The target was a putative beta-galactosidase from Helicobacter, possibly a single domain of it.

Target sequence: MSILRRACQILAQVFPDAHFILDSNTIQNPGLFVIIEGVERLDIQSVRLPCSLYCAFLGVGNQLWENLDPILDFFHSNPSFLEGRFDFYKMSLQEVKEHLSLAHVQFSLRLFKE

Starting antibody Fv, with heavy (HC) and light (LC) chains each numbered sequentially: VH: QVQLVQSGGEVKKPGASVKVSCKASGYDISLYPMSWVRQAPGQGLEWMGWIFPILKRTKYAQKVQGRVSMTIDTHTSTANMELRSLRSDDTAVYYCAKNPVADPNGELDRGIDVWGQGTTVTVSS VL: DVVMTQSPLSLPVTLGQPASISCRSSQSVVDYLLGNALSWFQQRPGQSPRRLIYKASNRASGVPDRFSGSGSGTDFTLKISRVEAEDVGVYYCMQSYDTPYTFGGGTKVEIK

Backbone model:
């Protein structure tokens, strides 16, 4: 199984309601979105895939926290899952459009090639 | 031989609650979402929501939001759905349904791949 | 919500003849990596549904090759090349592109 296919499967199991996209500028509606930003070689046996998770929402604070807290709890521990290691970097919040807000989680997925 | 086996049918009065159990075997319940779908007599299928055991996230259909709770007990490999404040239009067969992540070729897949046998819930005065 | 419209509602068919069922979505159900997030289910009388087709055109394990799916984007078709007695039941399409997952209204296949 290719590295990208393995990464997509891991991300789809952790975030089964996420849409895979290429460019955050295409986010126009509420939802969960995943971007695999690239593939980087760490050493002869492993790669790192820088990733972004976006949570787009229409401005209700309590619904935001209810959806984001489990995600942040998952990333806070830098977990290993399905042979992939998740390395959390940061989350930032921004307004993309009138009334559409975006939580951006930056992380990487570390995989062994075999 | 993935299998979902549900608890038996129930008759309830309006205003009561019902809890339908779904025992999973042949796979690790902690790795996949579980949907709940219902079917009123003589009618079509209605998705009620799902639970993700990995993140313990839930999403509920708007029609049942506020009345439904979905949980998974990974120790017993059992999913549970509770529907509260029952009304006569909640009379239906309730299904648990496994959501896939990948198809047999290892490609991404979404939807429903395995269904429980169904649990009939009747709400009558 | 994505609305799924099925036709026909009822489909009486002579044994051995082909059957064709249409499903249309109110918006595209195409995901960048998944492709068409569209499944077909069969529900025989008194039974739970079973998956026949996933991602618009792939047969699920154990499904006979007389079942085929086609279409893309918003318009999808399930075909049975030669209807057999065991094919009696109700057929549903479902989109899994966005939540809530939504089903078509169903097509009841009967033997004339």
């Amino acid at each position: 199984m290719s590295i990208l296919r393995r990464a997509c499967q891991i991300l789809a199991q952790v975030f089964p309601d996420a849409h895979f996209i290429l460019d955050s500028n295409t986010i126009q509606n509420p939802g969960l979105f995943v971007i695999i930003e690239g593939v980087e070689r760490l050493d002869i046996q492993s790669v790192r895939l820088p990733c972004s998770l976006y949570c787009a929402f229409l401005g209700v604070g309590n619904q935001l926290w209810e959806n984001l807290d489990p995600i942040l709890d998952f990333f806070h521990s830098n977990p290993s899952f399905l042979e992939g290691r998740f390395d959390f970097y940061k989350m930032s919040l921004q307004e993309v459009k009138e009334h559409l807000s975006l939580a951006h989680v930056q992380f990487s997925l570390r995989l062994f090639k075999e | 031989q993935v299998q979902l086996v549900q608890s038996g049918g129930e008759v309830k009065k309006p205003g009561a609650s019902v809890k339908v159990s779904c025992k999973a075997s042949g796979y690790d319940i902690s790795l996949y979402p579980m949907s709940w779908v219902r079917q009123a007599p003589g009618q079509g299928l209605e998705w009620m929501g799902w639970i993700f055991p990995i993140l313990k996230r839930t999403k509920y259909a708007q029609k049942v939001q506020g009345r439904v709770s979905m949980t998974i007990d990974t120790h017993t490999s059992t999913a549970n759905m509770e529907l509260r404040s029952l009304r006569s239009d909640d009379t239906a067969v309730y299904y648990c349904a496994k959501n896939p992540v990948a198809d047999p070729n290892g490609e991404l897949d979404r939807g429903i791949d395995v269904w429980g046998q169904g649990t009939t819930v009747t709400v009558s005065s | 919500d994505v609305v799924m419209t099925q036709s026909p509602l009822s489909l009486p068919v002579t044994l051995g003849q082909p059957a064709s069922i249409s499903c249309r979505s109110s918006q595209s159900v195409v995901d960048y990596l998944l492709g068409n997030a569209l499944s077909w289910f069969q529900q025989r009388p008194g039974q739970s549904p079973r998956r026949l087709i996933y991602k618009a055109s792939n047969r699920a394990s154990g499904v006979p090759d007389r079942f085929s799916g086609s279409g893309s984007g918003t318009d999808f078709t399930l075909k049975i090349s030669r209807v057999e007695a065991e094919d009696v039941g109700v057929y549903y399409c479902m989109q899994s592109y966005d939540t809530p997952y939504t089903f078509g209204g169903g097509t009841k296949v009967e033997i004339k």

All structures and outcomes here came from computational prediction, and none was measured in an assay.

The first mutant was HC R110Q. HC Arg110, in CDR-H3, hydrogen-bonded to the backbone of target Pro16 and Ala18. With glutamine in the sequence, predicted affinity was lower than that of the starting design, which remained the running best. The new side chain only grazed those residues, and HC Leu108 shifted from target Phe20 to Cys8. Arginine's length and hydrogen-bond donors were probably needed to reach this loop's carbonyls.

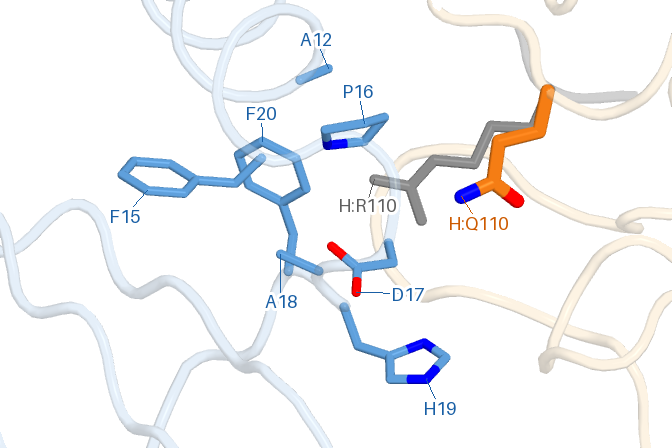
HC R110Q near target Pro16, Ala18 and Phe20, with the old side chain gray, the new one orange and target residues blue. Dashes in these pictures mark polar contacts in a single prediction; only those that persist from model to model count as bonds in the text.

Next came HC L31W/L108I with LC Y97F/D98R. HC Leu31 lay against target Phe81 and made a backbone hydrogen bond to Gln13, and HC Leu108 touched target Phe20. LC Tyr97 rested on target His19, which LC Asp98 only brushed. In the modelled complex, this mutant bound less favorably than the running best and was dropped. HC Ile108 traded Phe20 for target Cys8, Gln9 and Ala12, and HC Ile54 lost target Val14, while the other mutated positions kept their contacts. No single mutation could be blamed.

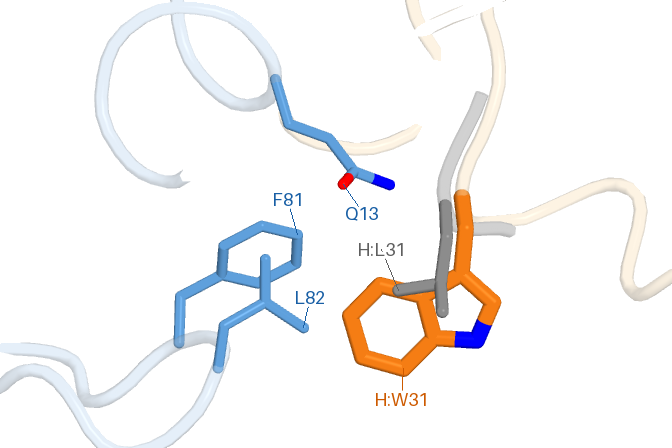
HC L31W beside target Gln13, Phe81 and Leu82.

LC Y97F was then tried alone, removing the hydroxyl from the CDR-L3 ring that rested on target His19. The prediction placed it level with the running best, so tyrosine stayed. Phenylalanine kept the contact, suggesting that the hydroxyl contributed little and that the previous loss involved the other mutations.

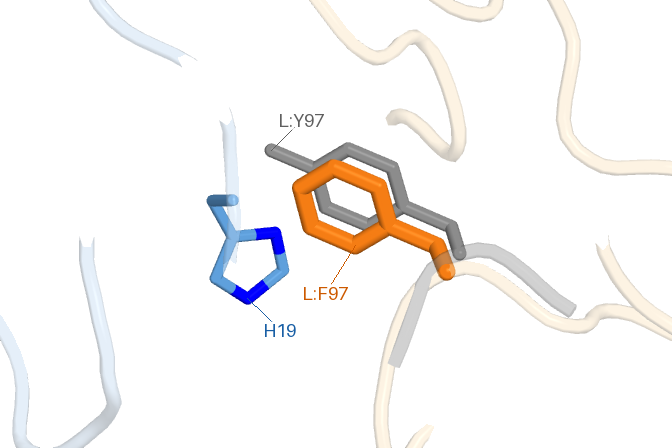
LC Y97F beside target His19.

LC D31E lengthened a CDR-L1 aspartate that only skimmed target His19 and Phe20. It yielded a tighter predicted binder and became the running best. Glutamate packed against His19 and hydrogen-bonded to both that residue and the Phe20 backbone. Neighboring LC Tyr32 gained target Phe20 and Ile21, although HC Trp50 and HC Arg110 lost contacts with target Pro16. The extra methylene apparently brought the same charge within reach of its partners.

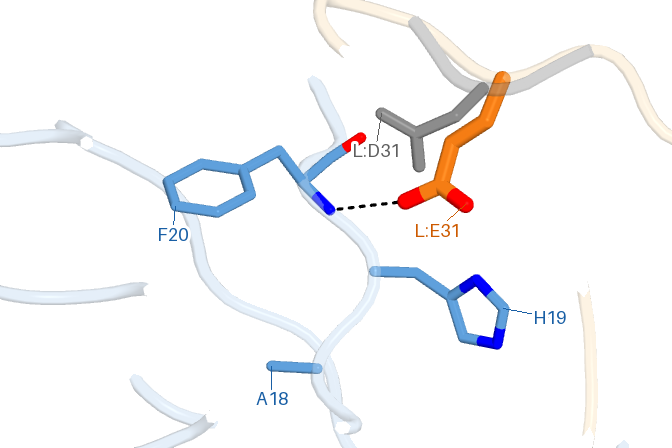
LC D31E beside target Ala18, His19 and Phe20.

HC P33I replaced a CDR-H1 proline that sat against target Pro16. The mutant was logged as likely on par with the running best and was not kept. Isoleucine touched Pro16 too. Elsewhere, HC Arg110 regained its bond to the Pro16 backbone while LC Glu31 lost its bond to the Phe20 backbone, among other small exchanges that may have cancelled out.

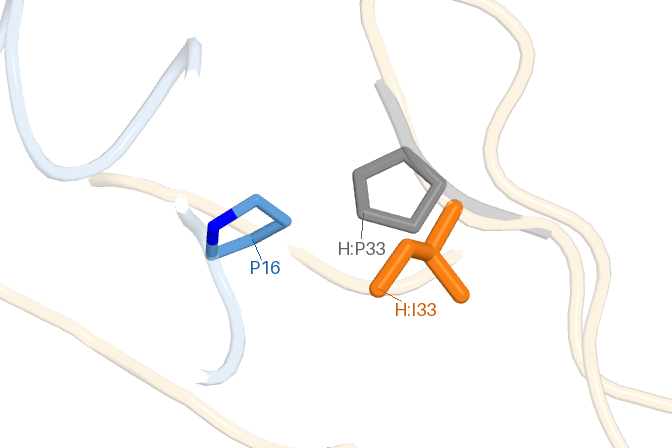
HC P33I beside target Pro16.

The next mutant combined HC F52Y/L55S/A102I with LC D98W. In CDR-H2, HC Phe52 covered target Pro16 and Asp17, and HC Leu55 touched target Val14, Phe15 and Phe74. HC Ala102 had no stable partner, and LC Asp98 now hydrogen-bonded to target His19. With these mutations, predicted affinity was far lower, and the set was discarded. HC Tyr52 kept the old contacts and HC Ile102 reached target Gln9, but HC Ser55 exchanged its hydrophobic packing for a bond to the Val14 backbone. Both LC Trp98 and LC Glu31 lacked the earlier bonds to His19. Disruption there was a plausible cause, though the mutations were not separated.

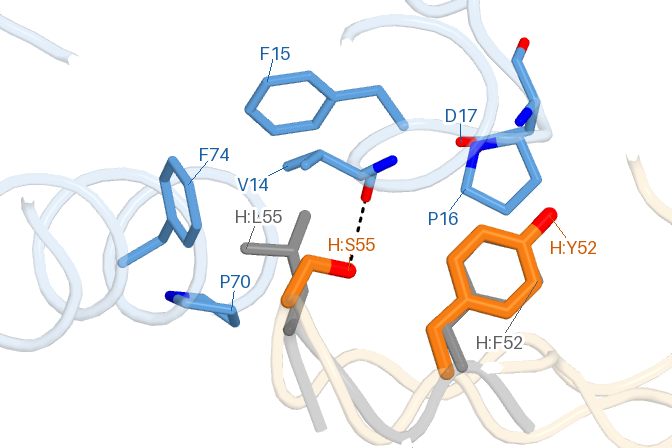
HC F52Y/L55S among target Val14, Phe15, Pro16, Asp17, Pro70 and Phe74.

HC R57K altered a CDR-H2 arginine that formed a salt bridge with target Asp17 and leaned on Pro70. In the model, it bound about as favorably as the running best, and arginine was retained. Lysine preserved the salt bridge but lost Pro70, while HC Trp50 recovered target Pro16. The guanidinium group itself seemed dispensable.

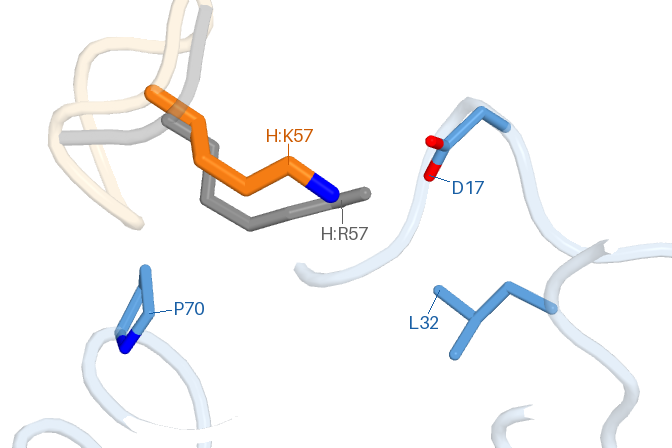
HC R57K near target Asp17, Leu32 and Pro70.

HC F52I removed the aromatic ring lying over target Pro16 and Asp17. The prediction ranked it above the running best, and it was carried forward. Isoleucine touched Pro16 but not Asp17, and HC Trp50 again reached Pro16. A smaller side chain may have let this target loop settle more comfortably, without a nonpolar ring against its carboxylate.

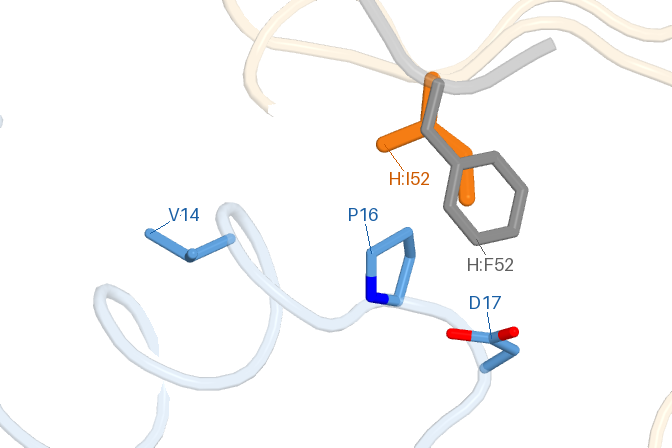
HC F52I beside target Val14, Pro16 and Asp17.

HC K56R changed a CDR-H2 lysine with no lasting target contact. It gave a predicted binder equivalent to the running best and was set aside. Arginine found no partner either, as might be expected of a like-charged swap outside the contact surface.

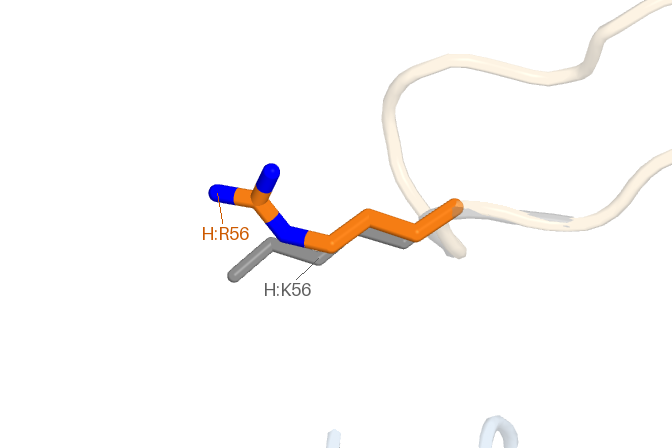
HC K56R, with no target residue close enough to be drawn.

HC L55A trimmed the leucine nestled against target Val14, Phe15 and Phe74. It was recorded as likely comparable to the running best, which kept leucine. Alanine made only glancing contact with target Val14, Pro70 and Phe74, and the contacts did not explain why this cost so little. The result cast doubt on lost leucine packing as the sole reason for the large drop in the mutant containing HC L55S.

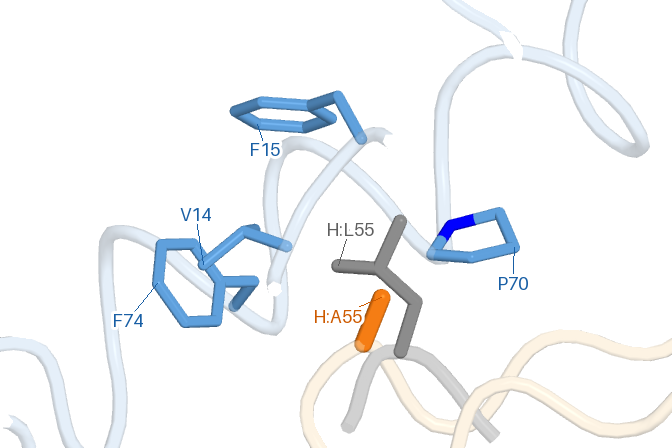
HC L55A near target Val14, Phe15, Pro70 and Phe74.

LC Y97Q replaced the ring resting on target His19 with a flexible amide. Predicted affinity was essentially unchanged, and the mutation was not adopted. Glutamine hardly reached His19, but LC Asp98 now packed against it, perhaps compensating. Together with LC Y97F, this suggested that neither hydroxyl nor ring was essential.

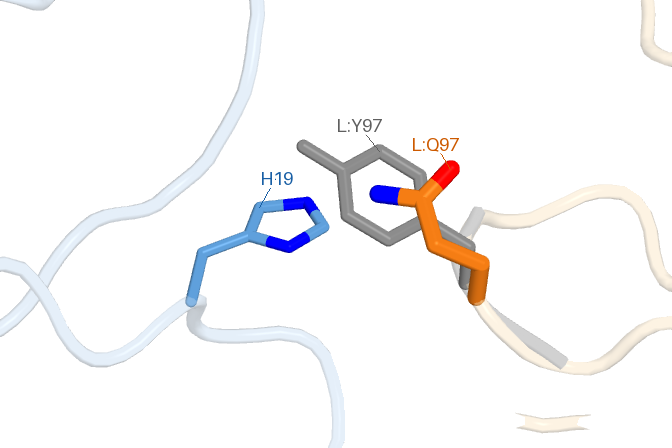
LC Y97Q beside target His19.

HC I52N/R57M was then combined with LC Y32M/L33F. HC Ile52 touched target Pro16, and HC Arg57 paired with target Asp17 and touched Pro70. In CDR-L1, LC Tyr32 spanned target Phe20, Ile21 and Leu22, and LC Leu33 met Phe20. The modelled mutant bound more favorably than the running best, and all four mutations were kept. HC Asn52 held Pro16 and added a hydrogen bond to the target Val14 backbone, while HC Arg110 regained its bond to Pro16. HC Met57 kept Pro70 without the salt bridge. LC Met32 preserved tyrosine's contacts, and LC Phe33 reached target Cys8 as well as Phe20. The backbone bonds and broader nonpolar packing may have helped, but the gain could be credited only to the set.

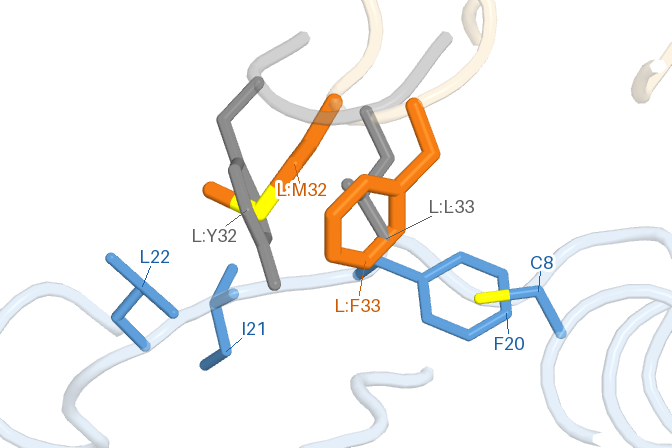
LC Y32M/L33F against target Cys8, Phe20, Ile21 and Leu22.

HC V101I enlarged a CDR-H3 valine lying against Ala12 and Gln13 on a target helix. The prediction put it alongside the running best, so valine stayed. Isoleucine touched the same residues, and its extra carbon apparently found nothing useful to fill.

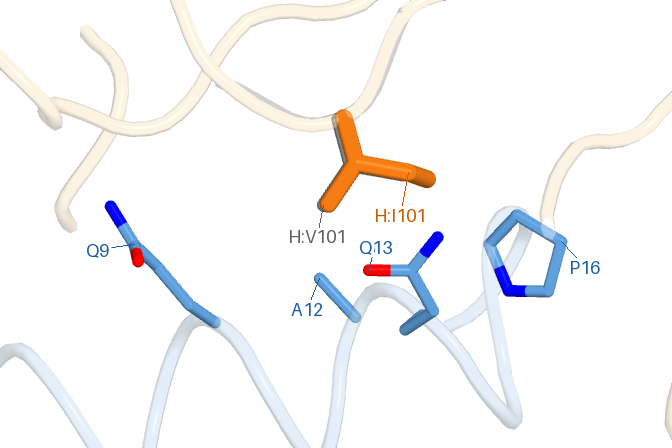
HC V101I near target Gln9, Ala12, Gln13 and Pro16.

LC E31D shortened the glutamate that packed against target His19 and hydrogen-bonded to it and to the Phe20 backbone. It yielded a looser predicted binder, and glutamate was retained. Aspartate lost those bonds, and LC Met32 slipped off target Phe20 and Ile21. This mirrored the earlier lengthening in a different background, supporting the idea that reach mattered here and also helped seat the neighboring residue.

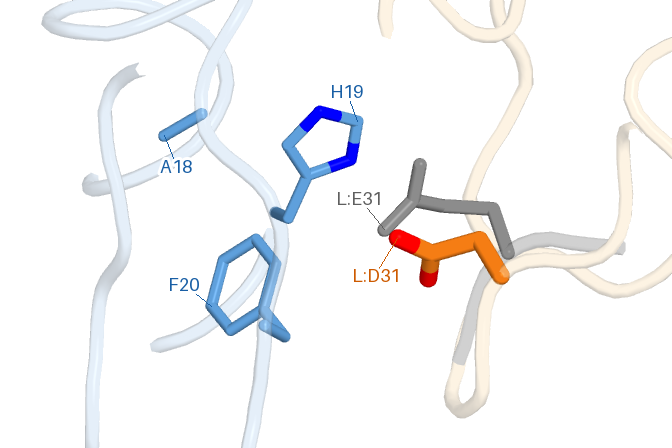
LC E31D beside target Ala18, His19 and Phe20.

HC Y32N replaced a CDR-H1 tyrosine that only brushed target Gln13. It was logged as likely equal to the running best and was not taken up. Asparagine was just as peripheral, suggesting that the ring had offered the target little.

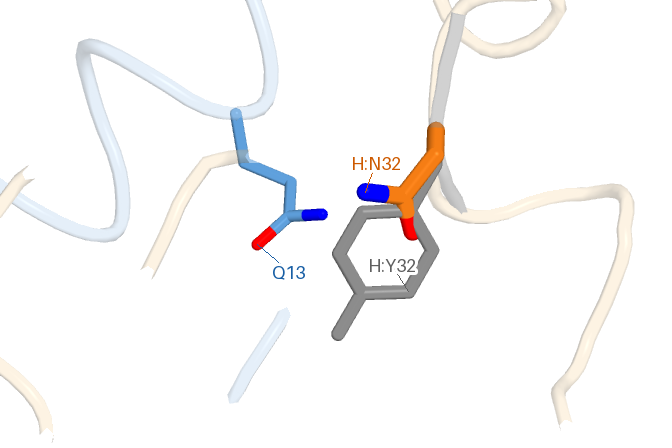
HC Y32N near target Gln13.

HC L108Y enlarged a CDR-H3 leucine that by then touched only target Cys8. With tyrosine in place, predicted affinity was about the same, and leucine stayed. The ring reached target Cys8, Ala12 and Phe20, and LC Asp98 gained packing with target His19. The contacts did not reveal why wider coverage brought no benefit.

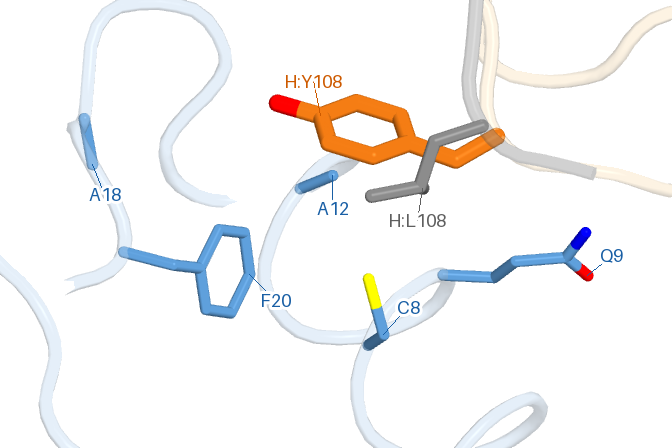
HC L108Y among target Cys8, Gln9, Ala12, Ala18 and Phe20.

The best design overall carried HC F52N/R57M and LC D31E/Y32M/L33F. It was predicted to bind far better than the starting design, with a confidently modelled interface.

Final sequence: VH: QVQLVQSGGEVKKPGASVKVSCKASGYDISLYPMSWVRQAPGQGLEWMGWINPILKMTKYAQKVQGRVSMTIDTHTSTANMELRSLRSDDTAVYYCAKNPVADPNGELDRGIDVWGQGTTVTVSS VL: DVVMTQSPLSLPVTLGQPASISCRSSQSVVEMFLGNALSWFQQRPGQSPRRLIYKASNRASGVPDRFSGSGSGTDFTLKISRVEAEDVGVYYCMQSYDTPYTFGGGTKVEIK

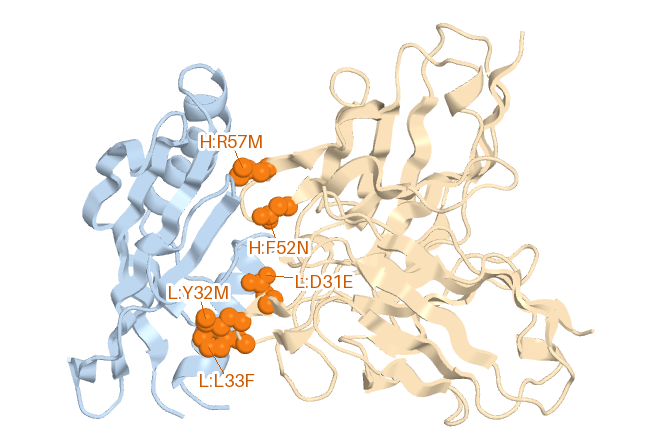
The final complex, with the target pale blue, the binder pale orange and side chains that differ from the start shown as orange spheres.

The predictions favored a binder that gripped the target loop from Phe15 to Leu22 with side chains long enough to hydrogen-bond to it. The clearest preferences were arginine at HC 110, reaching the Pro16 and Ala18 backbone, and glutamate at LC 31, reaching His19 and the Phe20 backbone. At HC 52, beside target Pro16, they favored something smaller than phenylalanine: isoleucine helped alone, and asparagine, which bonded to the target Val14 backbone, belonged to the best combination. That combination also placed nonpolar residues at LC 32 and 33, over target Cys8 and Phe20 to Leu22, and methionine at HC 57, whose salt bridge proved expendable in that setting.

Other contacts persisted without being tested individually: HC Trp50 on target Pro16 and Asp17, HC Leu31 and HC Ile54 near target Gln13 and Phe81, and HC Glu107 paired with target Arg5. The single mutations tried at HC 32, 33, 55, 56, 101 and 108 and at LC 97 made little predicted difference. The predictions argued against shortening LC Glu31 or HC Arg110, against combinations that disturbed the bonds to target His19, and against assuming that a bulkier side chain with more contacts would bind more tightly.